# Fitting Two Helices to a DUF2190 Protein

How do you grip a surface where greasy side chains sit among glycines, exposed backbone and charges? Nonpolar groups gain from burial, while polar groups need partners to replace the water they lose. That is the problem at this site of strands and loops on a DUF2190 family protein from Marinobacter sp.

Here is the target: MSAIFRSARNNVWVIEQAVTVQAAAYATGELVGGKLTLAGPFIKYGGLIESVIITDLAKQSIGKDVVIFDADPSNTTFTENSALAIADADLVNVIGVAPVLDWFDFSDNSVGQALNLAIPFVLDVGDSLYAAIVERGAPTYASTSDLTIRVGILPG

And here is our starting minibinder, 63 residues long: QEVITRADLKRLAREFQIELRKISAKDPAARRRLQREYLREQRRLAEQLERQRERRERRERRQ

Predicted structure:
């Protein structure tokens, strides 16, 4: 799994992550992209999550909930294209949910966004944020690489 | 002189969330001000944590 980190003088960092999906139909409540690790050498001690953007090469434009954890949800099973059942032990580490509901269709693709989120997070050095994407509808993806997520962070 | 811990950062984040809920959705300037204040204090505490970690590591290497 790879991520692209951008540093700007405006103190904005973007974590970009491929979201590997199944080229198949999904249903509401199902996990897409497994357990995502949102990591970078520049995320020390914490900051503020400002935005989430999802790009969709299949133009399905289905709303998604991006559940964000400040610790590895290691007690939860992440089965692709199956209902996500977050373990109680991991629920306490959920720091917010980004509802990506605003979708914009273009000729062959689409972008969904959740802006102005203001989700604070605290990490120890060397830790990562984690995320799980849950479908609010029933998209059908054509390729395993149809989705990419971008998380906008204001570091402290 | 005070020792800062991860708990202090978590307390700051929680206080930010409480204060954020008090700001009207119709007042984006107040929201932005609160966010900047949070990030400034978060950075201050994070820098202090990093200095504490570095001092501790130097002492441990000398032993």
């Amino acid at each position: 799994m790879s991520a692209i980190f951008r540093s700007a003088r405006n103190n904005v960092w973007v974590i970009e992550q491929a979201v590997t999906v199944q080229a198949a139909a999904y249903a509401t409540g199902e996990l897409v992209g497994g357990k995502l690790t949102l990591a970078g050498p520049f995320i020390k001690y914490g900051g503020l999550i400002e935005s989430v953007i999802i790009t969709d090469l299949a133009k399905q434009s289905i709303g998604k909930d991006v559940v964000i954890f400040d610790a590895d949800p290691s007690n939860t099973t992440f089965t692709e294209n199956s209902a996500l059942a977050i373990a109680d032990a991991d629920l306490v580490n959920v720091i917010g949910v980004a509802p990506v509901l605003d979708w914009f269709d273009f000729s062959d693709n689409s972008v969904g966004q959740a802006l102005n989120l203001a989700i604070p997070f605290v990490l120890d050095v060397g830790d990562s944020l984690y995320a799980a994407i849950v479908e609010r509808g029933a998209p059908t993806y054509a390729s395993t690489s149809d989705l990419t997520i971008r998380v906008g962070i204001l570091p402290g | 002189q005070e020792v800062i811990t991860r708990a202090d950062l978590k307390r700051l984040a929680r206080e930010f969330q409480i204060e954020l809920r008090k700001i009207s959705a119709k007042d984006p300037a107040a929201r932005r001000r609160l966010q900047r204040e949070y990030l400034r204090e978060q950075r201050r505490l994070a820098e202090q944590l990093e200095r504490q970690r570095e001092r501790r590591e130097r002492r441990e290497r000398r032993q």

None of these binders has been made or tested, so every structure and binding effect is a prediction. A script chooses each candidate's substitutions and applies them to the template, the best design so far.

## Around target Y45 and P120

We begin with E50P and R53Y, which are predicted to diminish binding sharply. On helix 2, E50 hydrogen-bonds to target Y45 and R53 rests against target V125, but the candidate finds no reliable placement. Proline may disrupt the helix, though we cannot separate the two substitutions.

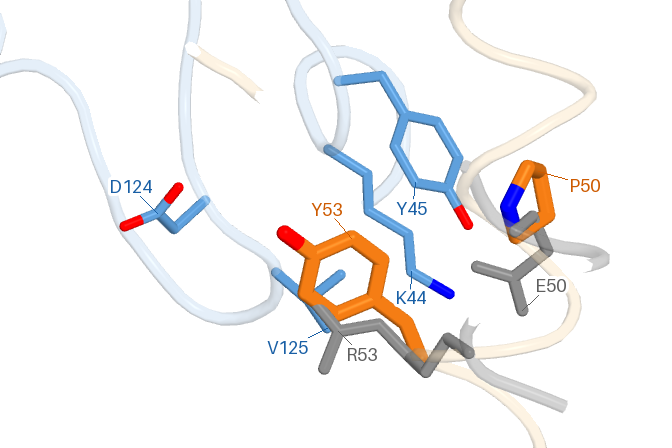
E50P and R53Y near target Y45 and V125, with old side chains gray, new ones orange and target residues blue. Each close-up shows one of several predicted models, with close polar atoms joined by dashes; the text follows the consensus of the predictions, so the two can differ.

Next come A13G and A46L, and predicted binding diminishes steeply. The two alanines sit against target P120 and Y45 respectively, which their replacements only graze. Perhaps glycine loosens helix 1, or leucine is too bulky for its space.

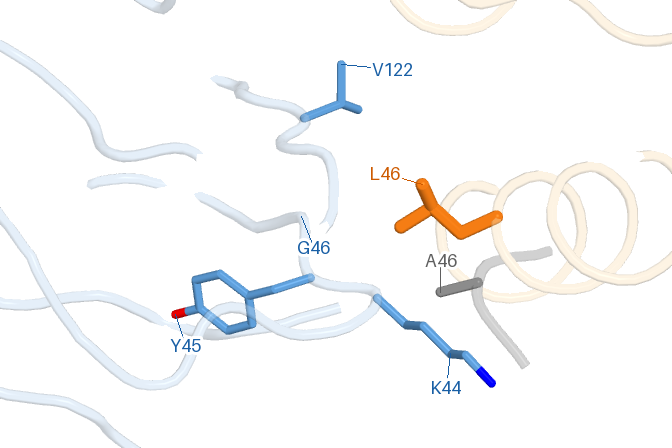
A46L beside target K44, Y45, G46 and V122.

R31Y with A46V is also expected to diminish binding greatly. In the template, R31 hydrogen-bonds to the backbone of target N116 and A46 meets target Y45. With both replaced, the binder's position becomes uncertain.

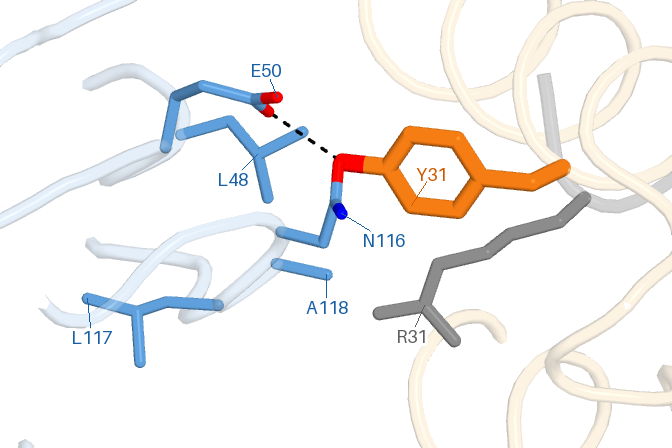
R31Y near target N116, L117 and A118.

On helix 1, L9M and F16R strongly diminish modelled binding. L9 normally touches target Y45 and V122, while F16 covers target L48, A118 and P120. No convincing complex emerges, plausibly because arginine brings a charge onto that nonpolar patch.

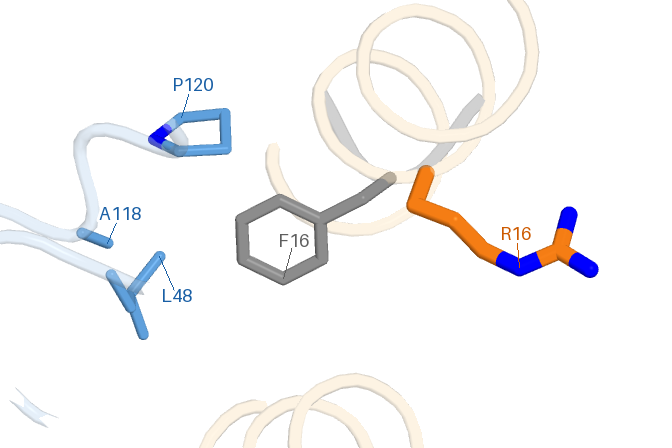
F16R, overlaid on the template's pose, with target L48, A118 and P120.

Now take E50F alone, which is predicted to diminish binding. Glutamate's hydrogen bond to target Y45 gives way to a glancing touch, and binder R6 loses its salt bridge to target D124. This spot seems to prefer a polar partner for the tyrosine.

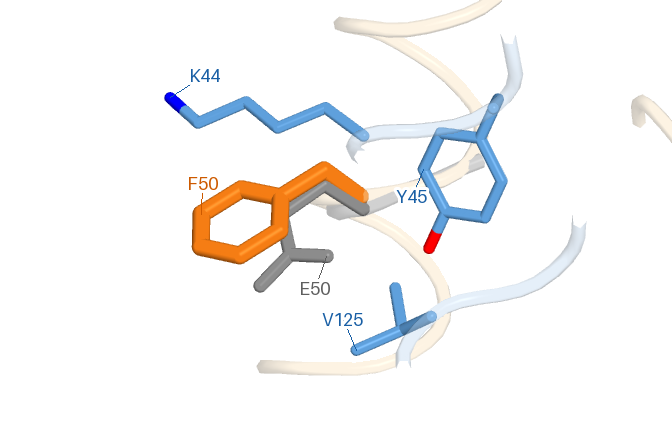
E50F beside target K44, Y45 and V125.

Pairing R6E with L39K diminishes computed binding severely, leaving no dependable pose. R6E puts a negative charge where arginine pairs with target D124, and L39K puts a positive one where leucine meets target G47, L48 and L154. Either could be costly.

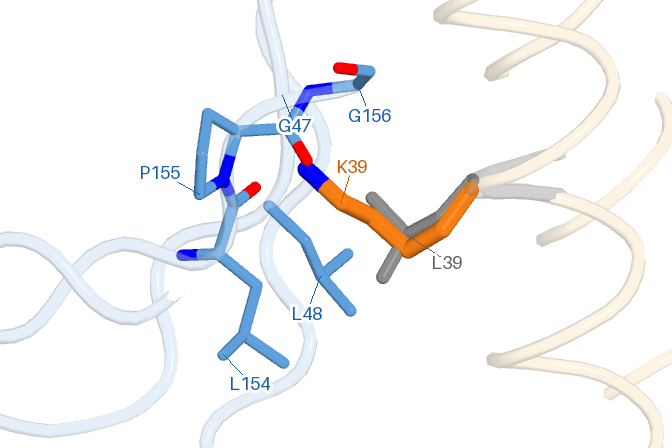
L39K, overlaid on the template's pose, with target G47, L48 and L154.

What about L9I? It is predicted to diminish binding sharply. Leucine fits against target Y45 and V122, yet its isomer yields no credible complex. Isoleucine branches closer to the backbone, so we can infer that shape matters here beyond greasiness.

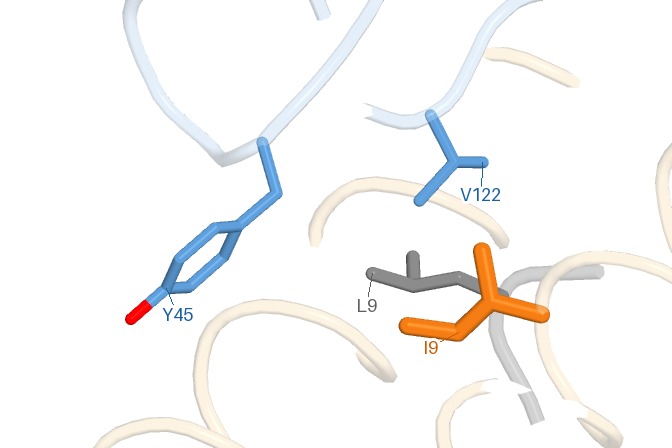
L9I with target Y45 and V122.

## Along target G46, G47 and L48

With L39H and L49I, expected binding diminishes greatly. The leucines lie against target L48 and L154, and target Y45, respectively. Added polarity or altered branching may spoil those fits, but the candidate's placement is too uncertain to tell.

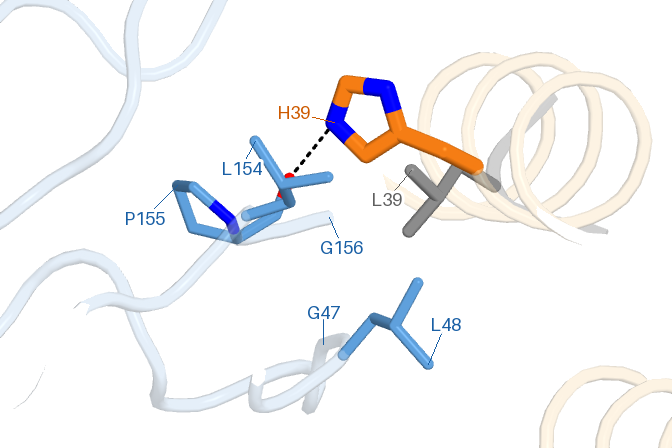
L39H near target G47, L48 and L154.

A29R and Q42H together are predicted to boost binding. Q42 hydrogen-bonds to the backbone of target G156, whereas histidine bonds to the backbone of target G46 and lies against that residue. Glycine leaves its backbone accessible, which may suit a flat, polar ring. Position 29 makes no lasting contact either way, though it could still contribute. Both substitutions enter the template.

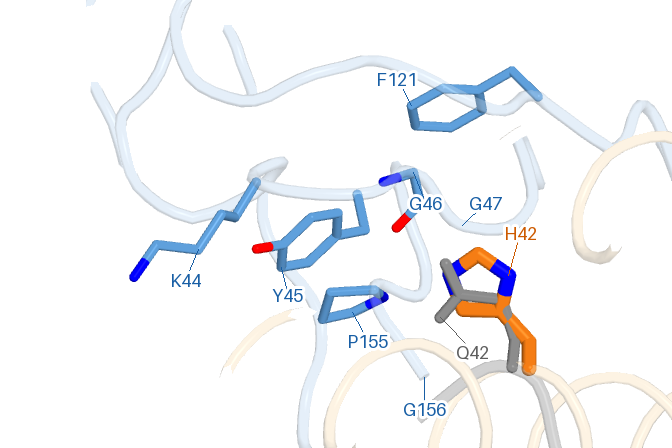
Q42H among target G46, G47 and G156.

On this new template, L39T and A46W markedly diminish predicted binding, and no trustworthy pose remains. Threonine may be too short to reach target L48, L154 and G156 as leucine does, while tryptophan may crowd target Y45.

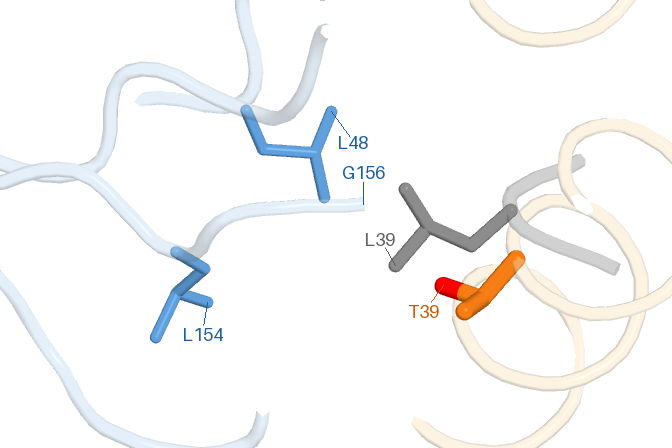
L39T facing target L48, L154 and G156.

For Q35I with E54Q, the prediction is a boost in binding. Isoleucine keeps glutamine's contact with target L48, perhaps as a better nonpolar match, and binder H42 now also reaches target G47. Position 54 has no steady partner before or after. We carry both forward without knowing each one's share.

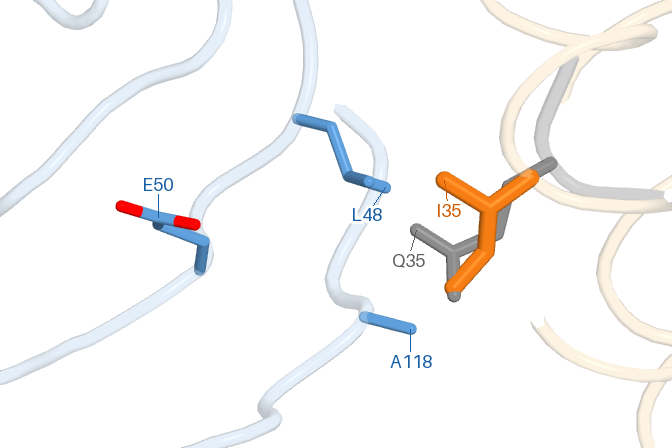
Q35I beside target L48, E50 and A118.

R6Y and E47M leave predicted binding about unchanged, so the template stays. Tyrosine gives up the salt bridge to target D124, but touches target V122, L123 and D124 and hydrogen-bonds to the V122 backbone. Position 47 stays out of steady contact. It looks like an even trade.

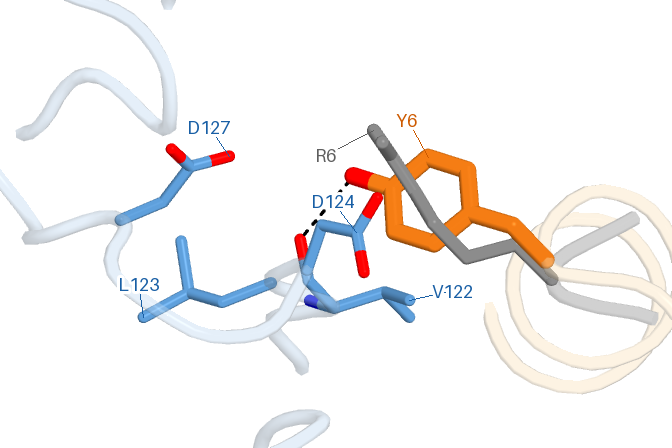
R6Y along target V122, L123 and D124.

Combining H42S with R53I is expected to diminish binding sharply. Serine loses the hydrogen bond to target G46 and only brushes the glycines. Isoleucine removes a positive charge near target K44 but scarcely reaches target Y45. Both may simply be too short.

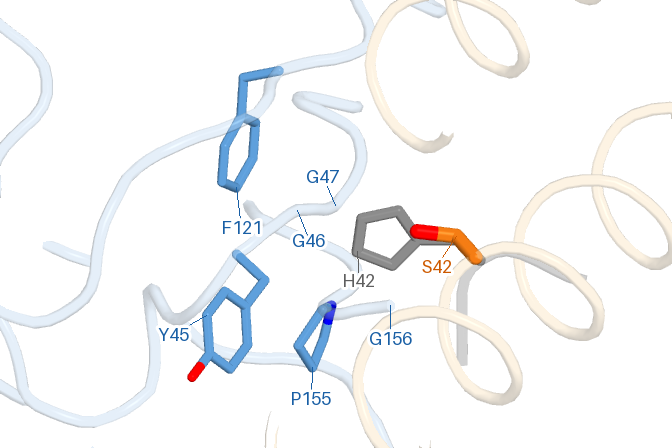
H42S near target G46, G47 and G156.

## Target G156 and the V122 loop

L9N and R43M diminish modelled binding drastically. The template's contacts here are L9 with target V122 and R43 with target G156, and the candidate cannot be placed reliably. Given L9I, losing the leucine is a reasonable suspect.

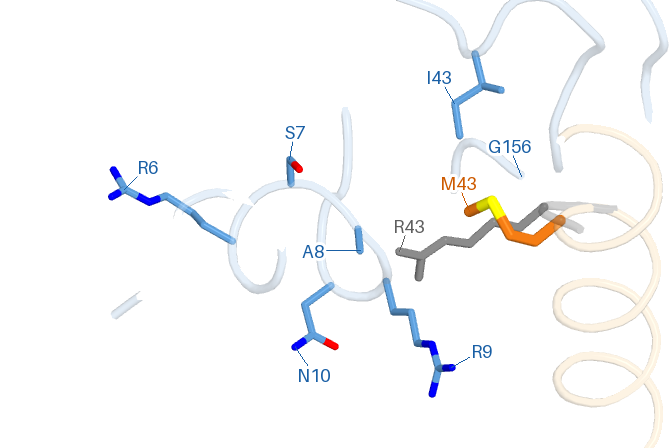
R43M near target R6, R9 and G156.

Now H42T and R43E, which are predicted to diminish binding. Threonine touches target G46 and G156 without histidine's hydrogen bond. Glutamate keeps the G156 contact and removes a like-charge pairing with target R6, but binder E50 loses a salt bridge to target K44. Any electrostatic relief is apparently outweighed.

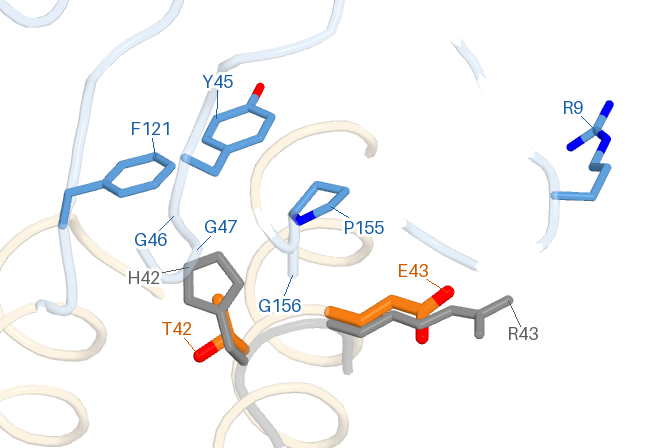
H42T and R43E with target R9, G46, G47 and G156.

Computed binding diminishes greatly with A13I and L49T. Isoleucine extends from target P120 to F121 and V122, and threonine still meets target Y45. Meanwhile, binder H42 switches its backbone partner from target G46 to Y45, and binder L39 leaves target G156. Extra bulk at 13 may shift how the helices sit.

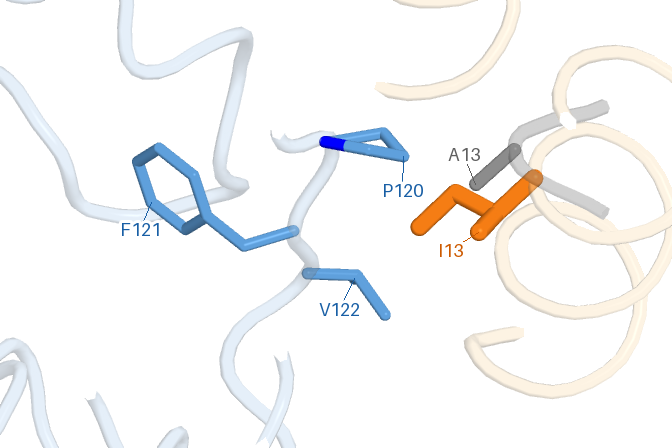
A13I against target P120, F121 and V122.

L20V with R43F is expected to diminish binding. Either residue at 20 only skims target A118. Phenylalanine keeps target G156 and adds target K44, but binder L39 loses G156 and binder H42 moves its hydrogen bond from target G46 to K44. The ring may be unsettling its neighbours.

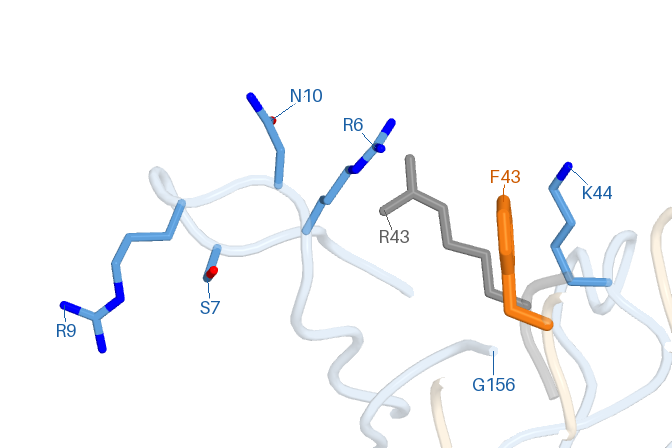
R43F near target R6, K44 and G156.

R6I on its own is predicted to boost binding, and it joins the template. Arginine touches target V122 and pairs with target D124; isoleucine nestles against both, plus target Y45. Binder R53 takes over the D124 salt bridge and hydrogen-bonds to Y45, so the likely benefit is added nonpolar burial with the charge still satisfied. Elsewhere, binder I35 shifts from target L48 to A118, and binder H42 loses its hydrogen bond to target G46, suggesting that bond is dispensable.

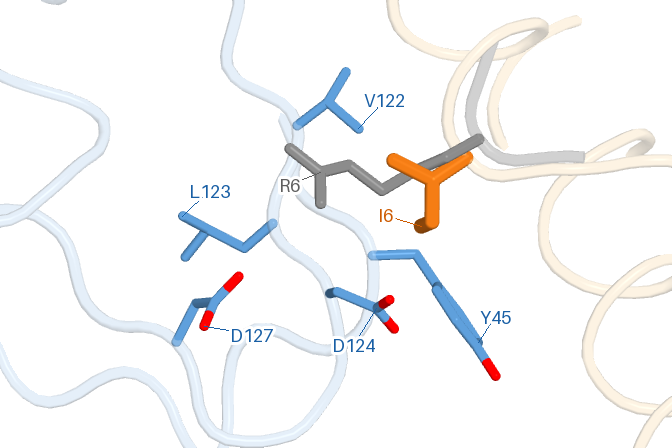
R6I beside target Y45, V122 and D124.

Q17H and R43F diminish predicted binding steeply. Histidine hardly reaches target P120, where glutamine rests. Phenylalanine adds target F5, R6 and R9 to its G156 contact, but binder L39 again loses G156, and binder R53 loses its salt bridge. The new contacts seem not to repay those lost.

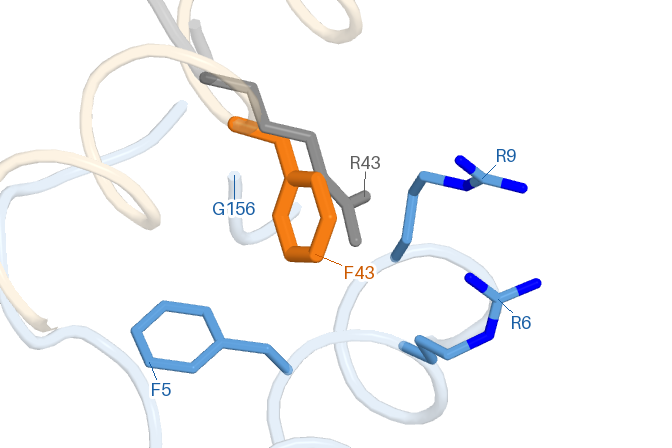
R43F among target F5, R6, R9 and G156.

## The whole interface

The best design carries R6I, A29R, Q35I, Q42H and E54Q, and is predicted to bind far better than the start, in a confidently modelled complex.

Its sequence is: QEVITIADLKRLAREFQIELRKISAKDPRARRRLIREYLREHRRLAEQLERQRQRRERRERRQ

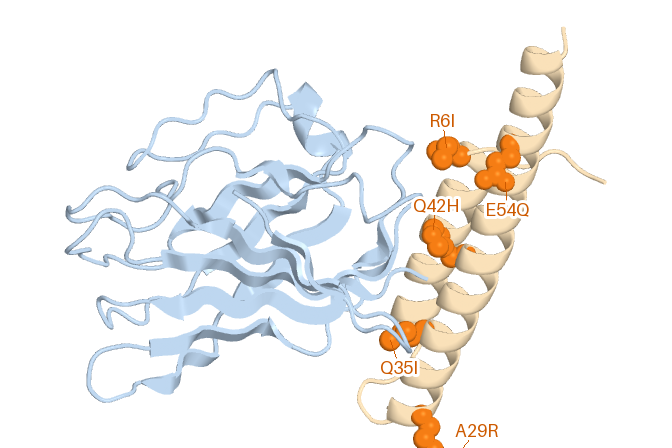
The final complex, with the target pale blue, the binder pale orange and side chains that differ from the start as orange spheres.

So what does this target want? The predictions favor a closely fitted, mostly nonpolar face. Binder I6 and L9 cover target Y45 and V122, binder F16 and Y38 cover target L48 and P120, and binder I35 and L39 extend that face to target A118 and L154. Alanine seems to suit binder positions 13 and 46, and leucine position 49.

Around that face, they favor histidine at 42 against target G46, arginine at 43 beside target G156, and E50 and R53 to hydrogen-bond with target Y45 while pairing with target K44 and D124 respectively.

They disfavor isoleucine at 9 and phenylalanine at 50, each examined alone. Paired substitutions warn more tentatively against charge at 16, polar groups at 39, bulk at 13 or 46, small side chains at 42, phenylalanine at 43 and proline within helix 2.